# Fitting a helical minibinder to a carboxymuconolactone decarboxylase family protein

A lone phenylalanine is the only aromatic residue in our target site, a mostly helical surface that also offers leucines, serines and glutamates. The target is a carboxymuconolactone decarboxylase family protein from Bacilli, and its partner is a 66-residue minibinder. Every structure and binding outcome here is computed; none is measured in a laboratory.

Target sequence: MTLLEYSNIGNTPFEKLLGHNKNLLKYWNNLSDFLSSDGAISKELKEELRRLLAQQNGCQYCKAKGNPTNKFLNEKSLLCIGFVEVYLKSKQNIPESSISLLKETMTDEEIIELITFVLFTTAQQHLGAILRLSE

Starting binder: ESEARKLAKKLLPKYRKVVKELEEEIEKEDGEKKEELEEILYEVKRNGIGMIFEVPMKVKEIEEKQ

This is the structural model for those sequences.
Amino acid sequence: MTLLEYSNIGNTPFEKLLGHNKNLLKYWNNLSDFLSSDGAISKELKEELRRLLAQQNGCQYCKAKGNPTNKFLNEKSLLCIGFVEVYLKSKQNIPESSISLLKETMTDEEIIELITFVLFTTAQQHLGAILRLSE
Amino acid sequence: ESEARKLAKKLLPKYRKVVKELEEEIEKEDGEKKEELEEILYEVKRNGIGMIFEVPMKVKEIEEKQ
């Protein structure tokens, strides 16, 4: 049972929690839609990263949506996965070596997309965890 | 931090070289031996990238205990 009642606005349980503030939900969804779409990082890889983050970020609803598949084997995908695993251990205390490693293969534009996606997804999963969102 | 960053930059080319050499060996094989080498390549790729992130972090960790 969630710690807040659901609003009548929004399509998913998560959105109904945000829907208590209609403008907040609107701006949240605009950024969420952008970050979750194909970009410098494929939509499929973003879903894999979301699953990895969900294992540790305390949101049962998010975790229930699937486990990591471990099917991404190209170097760029593995670098993104490796970065997420570092982030889960170190949080904001990311070593310079991790960023330097990403820069060997990725542009600054791609790296900022990755970092922003990871942090936004974490915020989403923490919000679910804070409010006891479950399946 | 500077030494960990230098180590990360050294390790990636070595990883790429190992992957390339294994791919070249796989091209020379067929049948069951090729399948076995492809499984080794999978493990090298997955664990290798993870270690490249992790080794510099562990070196820094050891240095900070001083």
């Amino acid at each position: 049972m969630t710690l807040l009642e659901y609003s009548n606005i929004g399509n998913t349980p998560f959105e109904k929690l945000l829907g208590h503030n209609k403008n907040l939900l609107k701006y949240w969804n605009n950024l969420s839609d952008f970050l979750s779409s194909d970009g410098a990082i494929s939509k499929e890889l973003k879903e894999e990263l979301r699953r990895l983050l969900a294992q540790q970020n305390g949101c049962q609803y998010c975790k229930a949506k699937g486990n990591p598949t471990n099917k991404f084997l190209n170097e760029k995908s593995l670098l993104c996965i490796g970065f997420v695993e570092v982030y889960l251990k170190s949080k904001q205390n990311i070593p310079e070596s991790s960023i330097s490693l990403l820069k060997e293969t990725m542009t600054d534009e791609e790296i900022i997309e990755l970092i922003t996606f990871v942090l936004f997804t974490t915020a989403q999963q923490h919000l679910g965890a804070i409010l006891r969102l479950s399946e | 931090e500077s030494e960990a960053r230098k180590l990360a930059k050294k390790l990636l080319p070595k990883y790429r070289k190992v992957v390339k050499e294994l791919e070249e060996e796989i091209e020379k094989e067929d049948g069951e031996k090729k399948e076995e080498l492809e499984e080794i390549l999978y493990e090298v790729k997955r664990n290798g990238i993870g270690m490249i992130f992790e080794v510099p972090m562990k070196v820094k960790e050891i240095e900070e205990k001083q």

At the start, the binder's first helix faces target Glu96, Leu101 and Glu104, while its second runs past target Leu73, Leu79, Phe83 and Lys89. Each new design makes one or more replacements in the incumbent, the best design so far.

## P56G

Does P56G improve, impair or maintain binding?

Prediction: It likely improves binding.

Binder position 56, in the second helix, only grazes target Ser97 as either proline or glycine. The gains lie elsewhere: binder Arg5 meets target Ser97, binder Met57 meets target Lys89, and binder Lys60 hydrogen-bonds to the backbone of target Asn93. Proline distorts helices, so removing it may let this one settle. We keep P56G.

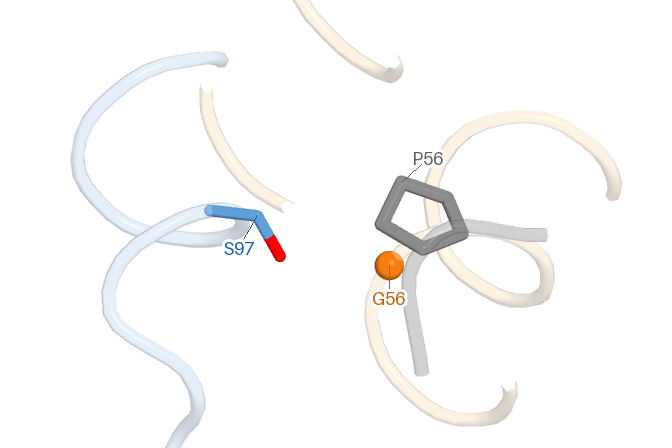
P56G beside target Ser97, with the old side chain gray, the new residue orange and the target blue. In every panel, a dashed line is a polar contact in that particular model; the text goes by what most predictions agree on, which may be fewer bonds.

## A8K, K45L, I49R and E54Y

Is binding diminished in the design carrying A8K, K45L, I49R and E54Y?

Prediction: Yes, it is diminished.

The binder adopts a different pose. Its Ile49 lies against target Glu75, Leu78 and Leu79, whereas arginine meets Leu78 and Ile81 and forms a salt bridge with target Glu48. Binder Tyr54 gives up the salt bridge to target Lys89, binder Leu45 only brushes the region around target Leu73, and binder Lys8 still reaches target Leu101. A charge may suit the leucine patch poorly, but no single replacement can be blamed.

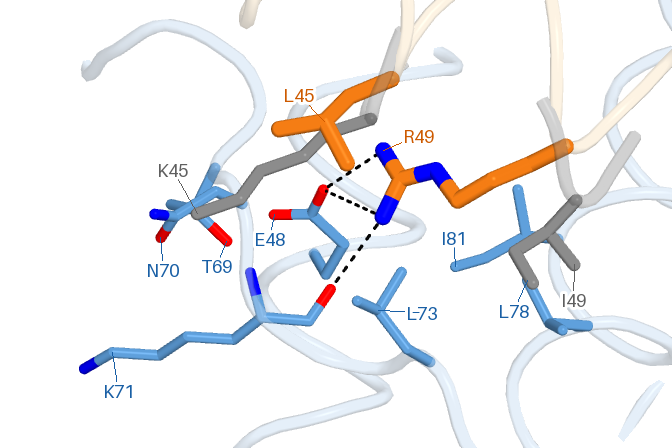
I49R and K45L near target Glu48, Leu73, Leu78 and Ile81, with the old binder laid onto the new pose.

## S2D, R46P and E54I

Should we consider S2D, R46P and E54I together a downgrade from the incumbent?

Prediction: Yes, a large downgrade.

No reliable bound arrangement emerges, so we can only reason from the old contacts. Binder Ser2 skims target Glu96, binder Arg46 rests on target Asn70, and binder Glu54 pairs with target Lys89. Isoleucine cannot make that salt bridge, and proline may disrupt the second helix.

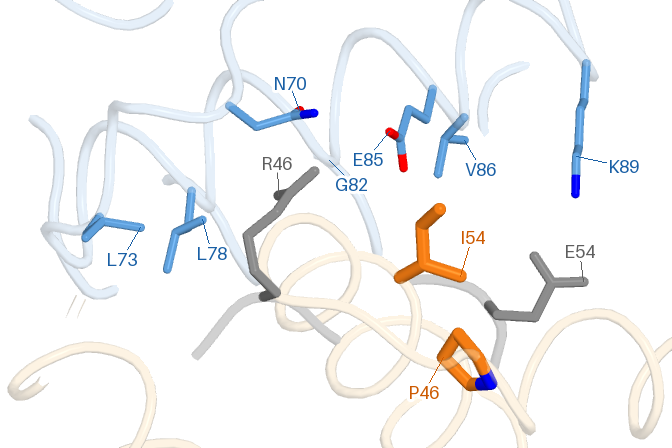
E54I and R46P, with target residues including Asn70, Leu73 and Lys89.

## F53L

How does F53L fare against the target, compared with the incumbent?

Prediction: It fares far worse.

Binder Phe53 reaches from the second helix into a pocket of target Leu79, Gly82, Phe83, Val86, Ser98 and Leu101. With leucine, the binder cannot be placed with confidence. Leucine is also hydrophobic, so the pocket probably needs the size and flatness of the ring.

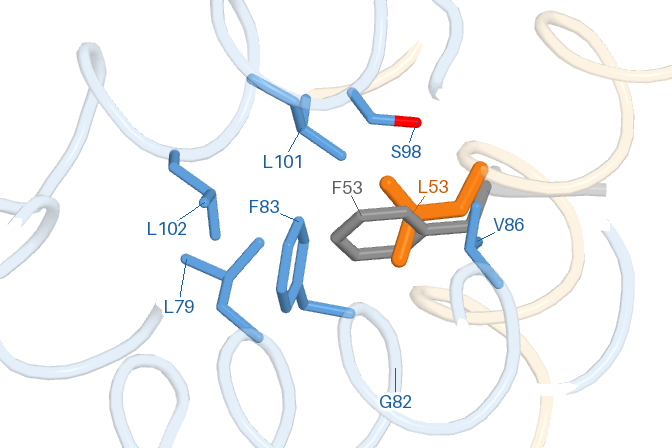
F53L among target Leu79, Gly82, Phe83, Val86 and Leu101.

## R5T

Can R5T be regarded as beneficial for engaging the target?

Prediction: Yes, it is beneficial.

Binder Arg5, in the first helix, stretches across target Glu96, Ser97 and Ser100, forming a salt bridge with Glu96. Threonine instead hydrogen-bonds to that glutamate and to the backbone of Ser97, against which it nestles. The backbone of binder Ser2 also gains a hydrogen bond to target Glu96. A short hydroxyl-bearing side chain may fit this polar edge more snugly than a long, flexible one. R5T joins the incumbent.

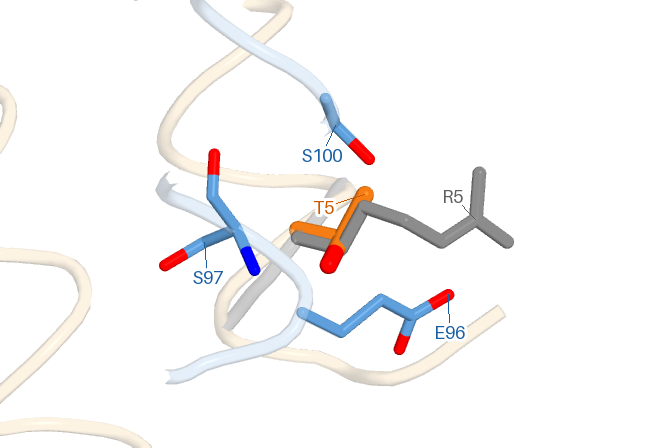
R5T beside target Glu96, Ser97 and Ser100.

## Y42Q, I52V, F53M and E54K

What is your estimate: do Y42Q, I52V, F53M and E54K improve, impair or maintain binding?

Prediction: They likely impair it severely.

Binder Gln42 and Val52 keep their respective target partners, Leu73 and Leu101. Binder Met53 stays in the pocket, trading target Val86 for Leu102, while the charge reversal at 54 removes the bridge to target Lys89. A new bridge from binder Arg16 to target Glu104 does not rescue the design. The lost ring and reversed charge are both plausible causes.

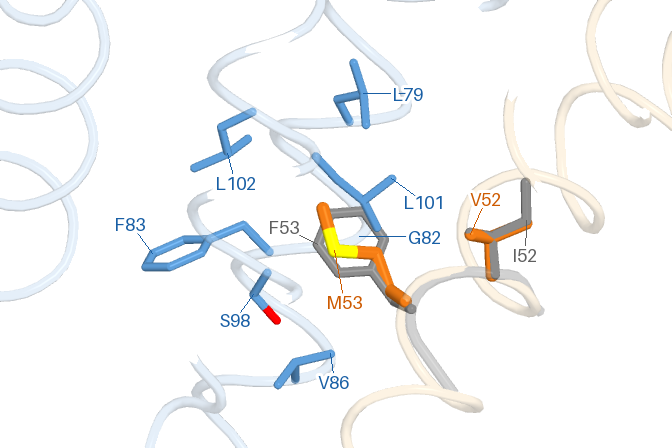
F53M and I52V among target Phe83, Val86, Leu101 and Leu102.

## A8F, I49G and K60A

Is binding diminished with A8F, I49G and K60A?

Prediction: Yes, greatly.

In the incumbent, binder Ala8 touches target Leu101, binder Ile49 covers target Leu78 and Leu79, and binder Lys60 leans on target Pro95. The new design yields no trustworthy complex. A ring may crowd position 8, while glycine at 49 removes hydrophobic cover and may loosen the helix.

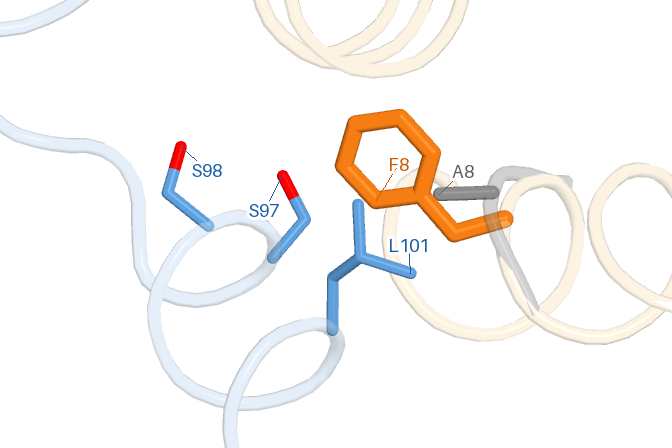
A8F near target Ser97, Ser98 and Leu101.

## P13A, Y42Q and K60D

Would you call the design with P13A, Y42Q and K60D a downgrade?

Prediction: No, an upgrade.

Binder Gln42 and Asp60 inherit the contacts with target Leu73 and Pro95, and position 13 has no lasting target contact either way. Binder Arg16 gains a hydrogen bond to the backbone of target Glu104, while binder Ser2 and Met57 lose their links to target Glu96 and Val86. These contacts explain little. Removing proline from the first helix may help, though that change is not isolated. All three carry forward.

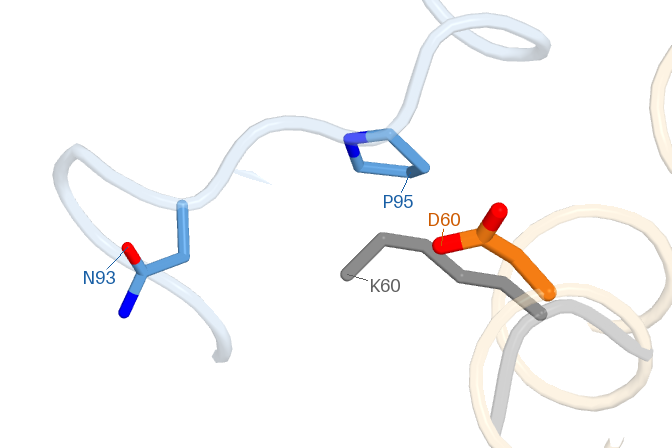
K60D beside target Asn93 and Pro95.

## E1Q

How does E1Q fare against the incumbent?

Prediction: It fares about equally.

The binder's first residue sits in a loop and hardly reaches target Glu96, charged or neutral, so there is probably little repulsion to relieve. Binder Lys9 gains a salt bridge to target Glu104, without evident benefit. The incumbent stays.

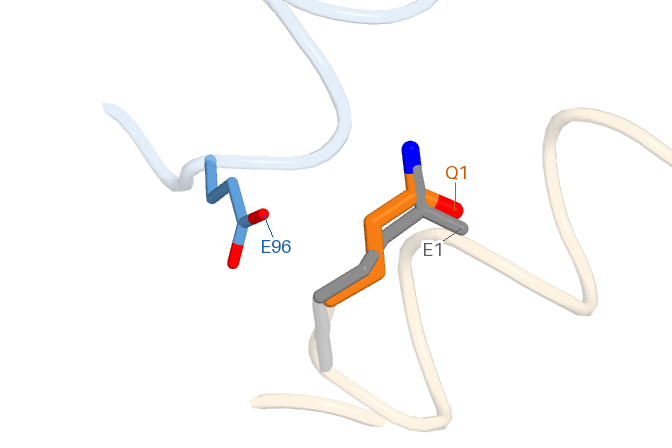
E1Q near target Glu96.

## F53I

Can we regard F53I as beneficial for binding?

Prediction: No, it is detrimental.

Of the pocket that binder Phe53 fills, isoleucine retains only target Gly82. Binder Arg16 also loses its hydrogen bond to target Thr105. A short, branched side chain apparently cannot span the space that the ring does.

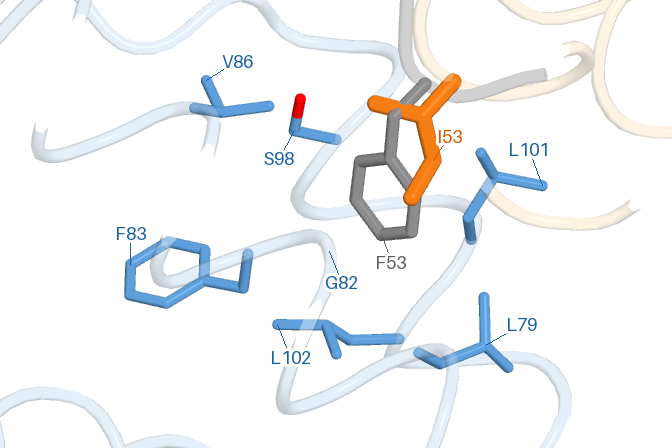
F53I among target Leu79, Gly82, Phe83, Val86 and Leu101.

## T5H, K9R, L12D and G56N

Will T5H, K9R, L12D and G56N improve, impair or maintain binding?

Prediction: They likely impair it greatly.

The resulting complex is too uncertain to read. Binder Leu12 ordinarily rests against target Leu101 and Glu104, so aspartate would put a negative charge beside both a hydrophobic residue and another acid. Histidine may also disturb the fit of binder Thr5 at target Ser97. Binder positions 9 and 56 start with only glancing contacts, but their replacements could contribute too.

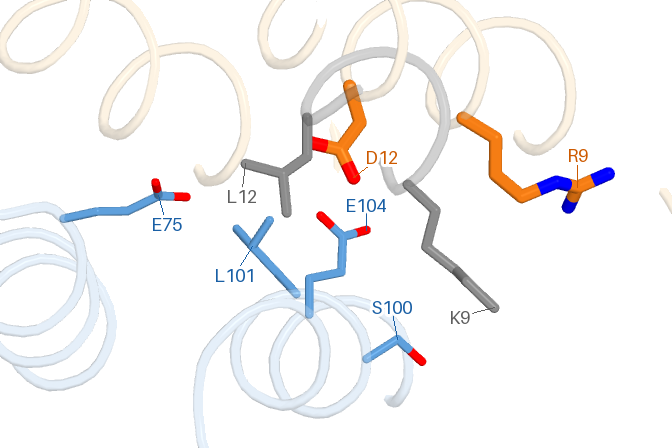
L12D and K9R with target Glu75, Ser100, Leu101 and Glu104.

## I49V

Is binding diminished in the I49V design?

Prediction: No, it is about unchanged.

Valine at binder position 49 loses touch with target Glu75 but still covers target Leu78 and Leu79. This suggests that covering the leucines is the useful part of the job. The incumbent keeps isoleucine.

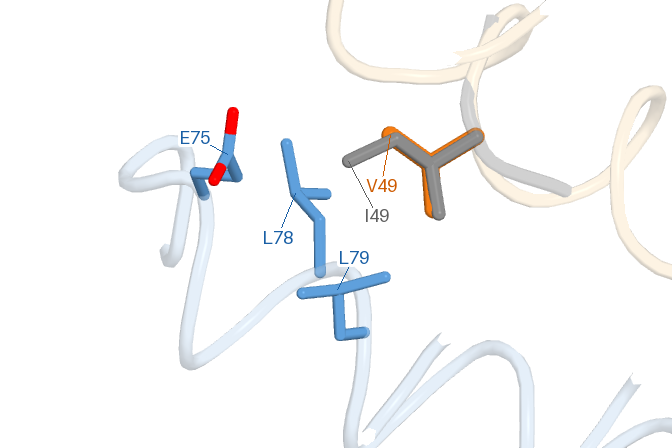
I49V beside target Glu75, Leu78 and Leu79.

## K9L, R46I, G50K and K65A

Should K9L, R46I, G50K and K65A together count as a downgrade?

Prediction: No, an upgrade.

Fleeting contacts become firm: binder Leu9 lies against target Glu104, and binder Ile46 against target Leu73. Binder Lys50 just reaches target Glu85, and position 65 has no steady contact. Binder Ser2 and Thr5 regain hydrogen bonds to target Glu96, although binder Arg16 loses its bond to target Thr105. Better nonpolar packing and a helix steadied by losing glycine may both contribute. We keep all four.

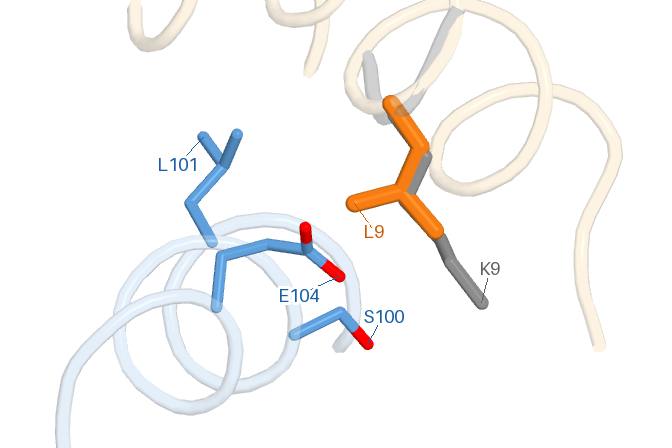
K9L near target Ser100, Leu101 and Glu104.

## S2T

Could you say briefly how S2T compares with the incumbent?

Prediction: It fares about equally.

This binder loop residue hydrogen-bonds to target Glu96 through its backbone, which serine and threonine share. That probably explains why the added methyl group matters little. Serine stays.

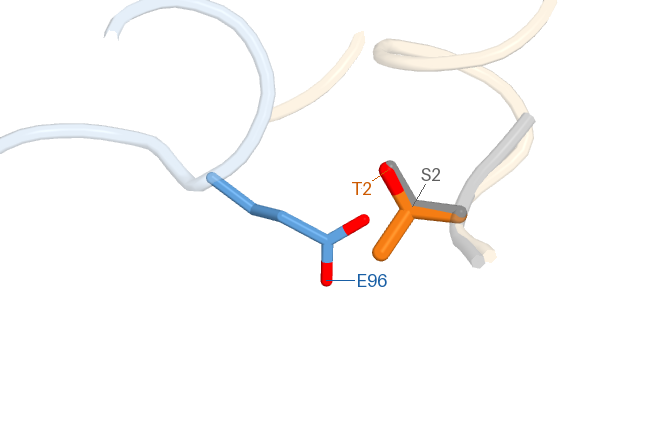
S2T beside target Glu96.

## A4V, R16L, K45Q and K50R

Are A4V, R16L, K45Q and K50R beneficial for engaging the target?

Prediction: No, they are strongly detrimental.

Binder Arg16 bridges target Glu75 and Glu104 and hydrogen-bonds to the latter's backbone; leucine merely rests against Glu75. Binder Gln45 bonds to the backbone of target Leu73 but loses target Leu78, and binder Val4 makes no steady contact. The hydrogen bonds from binder Ser2 and Thr5 to target Glu96 vanish too. A new salt bridge between binder Arg50 and target Glu85 does not compensate. Losing the charge between two target acids is a likely cause, though it is not tested alone.

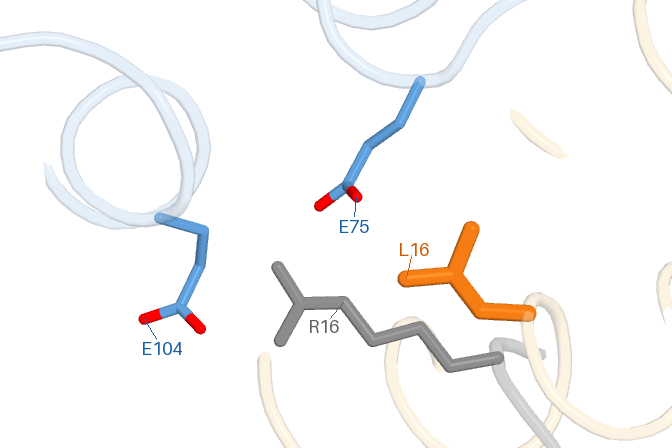
R16L with target Glu75 and Glu104.

## Q42Y

Do you expect Q42Y to improve, impair or maintain binding?

Prediction: It likely maintains binding.

Glutamine and tyrosine at binder position 42 both lie against target Leu73, and added contacts with target Glu75 and Glu85 elsewhere bring no clear gain. This reversal suggests that Y42Q contributes little to the earlier upgrade. Glutamine stays.

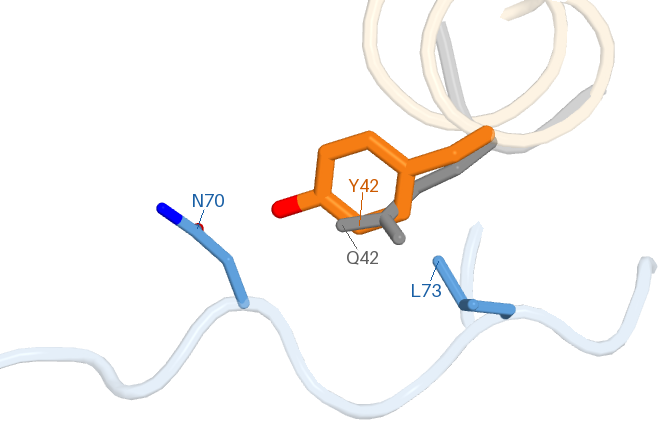
Q42Y near target Asn70 and Leu73.

## What does this target want?

The best design combines R5T, K9L, P13A, Y42Q, R46I, G50K, P56G, K60D and K65A. It is predicted to be a far better binder than the start, and its interface is modelled with confidence.

Final binder: ESEATKLALKLLAKYRKVVKELEEEIEKEDGEKKEELEEILQEVKINGIKMIFEVGMKVDEIEEAQ

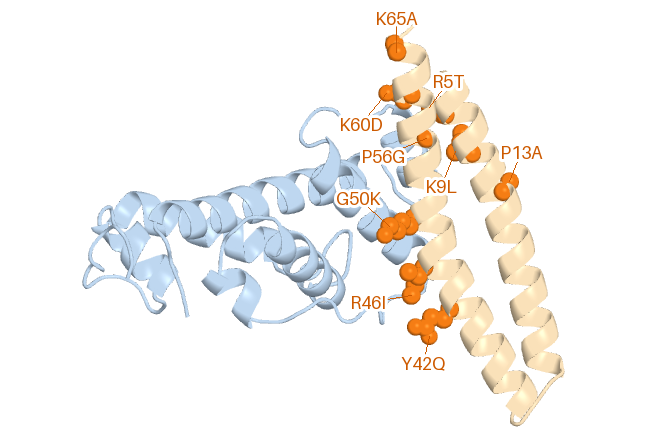
The whole final complex, with the target pale blue, the binder pale orange and side chains that differ from the start as orange spheres.

The predictions most clearly favor phenylalanine at binder position 53, filling the pocket around target Gly82 and Phe83. Around it, they favor nonpolar binder residues: isoleucine or valine at 49 over target Leu78 and Leu79 and, on the evidence of grouped replacements, Ala8, Leu9 and Leu12 along target Leu101 and Glu104, plus Ile46 against target Leu73.

At the polar rim, they favor binder Thr5 beside target Glu96 and Ser97. The better designs also retain binder Arg16 between target Glu75 and Glu104, and binder Glu54 opposite target Lys89. Binder positions 1, 2 and 42 tolerate the single replacements tried there.

The predictions argue against trading the ring at binder position 53 for an aliphatic side chain. More tentatively, they disfavor proline within the binder's helices, charge at 12 or 49, glycine at 49, bulk at 8, and giving up the salt bridges at 16 and 54.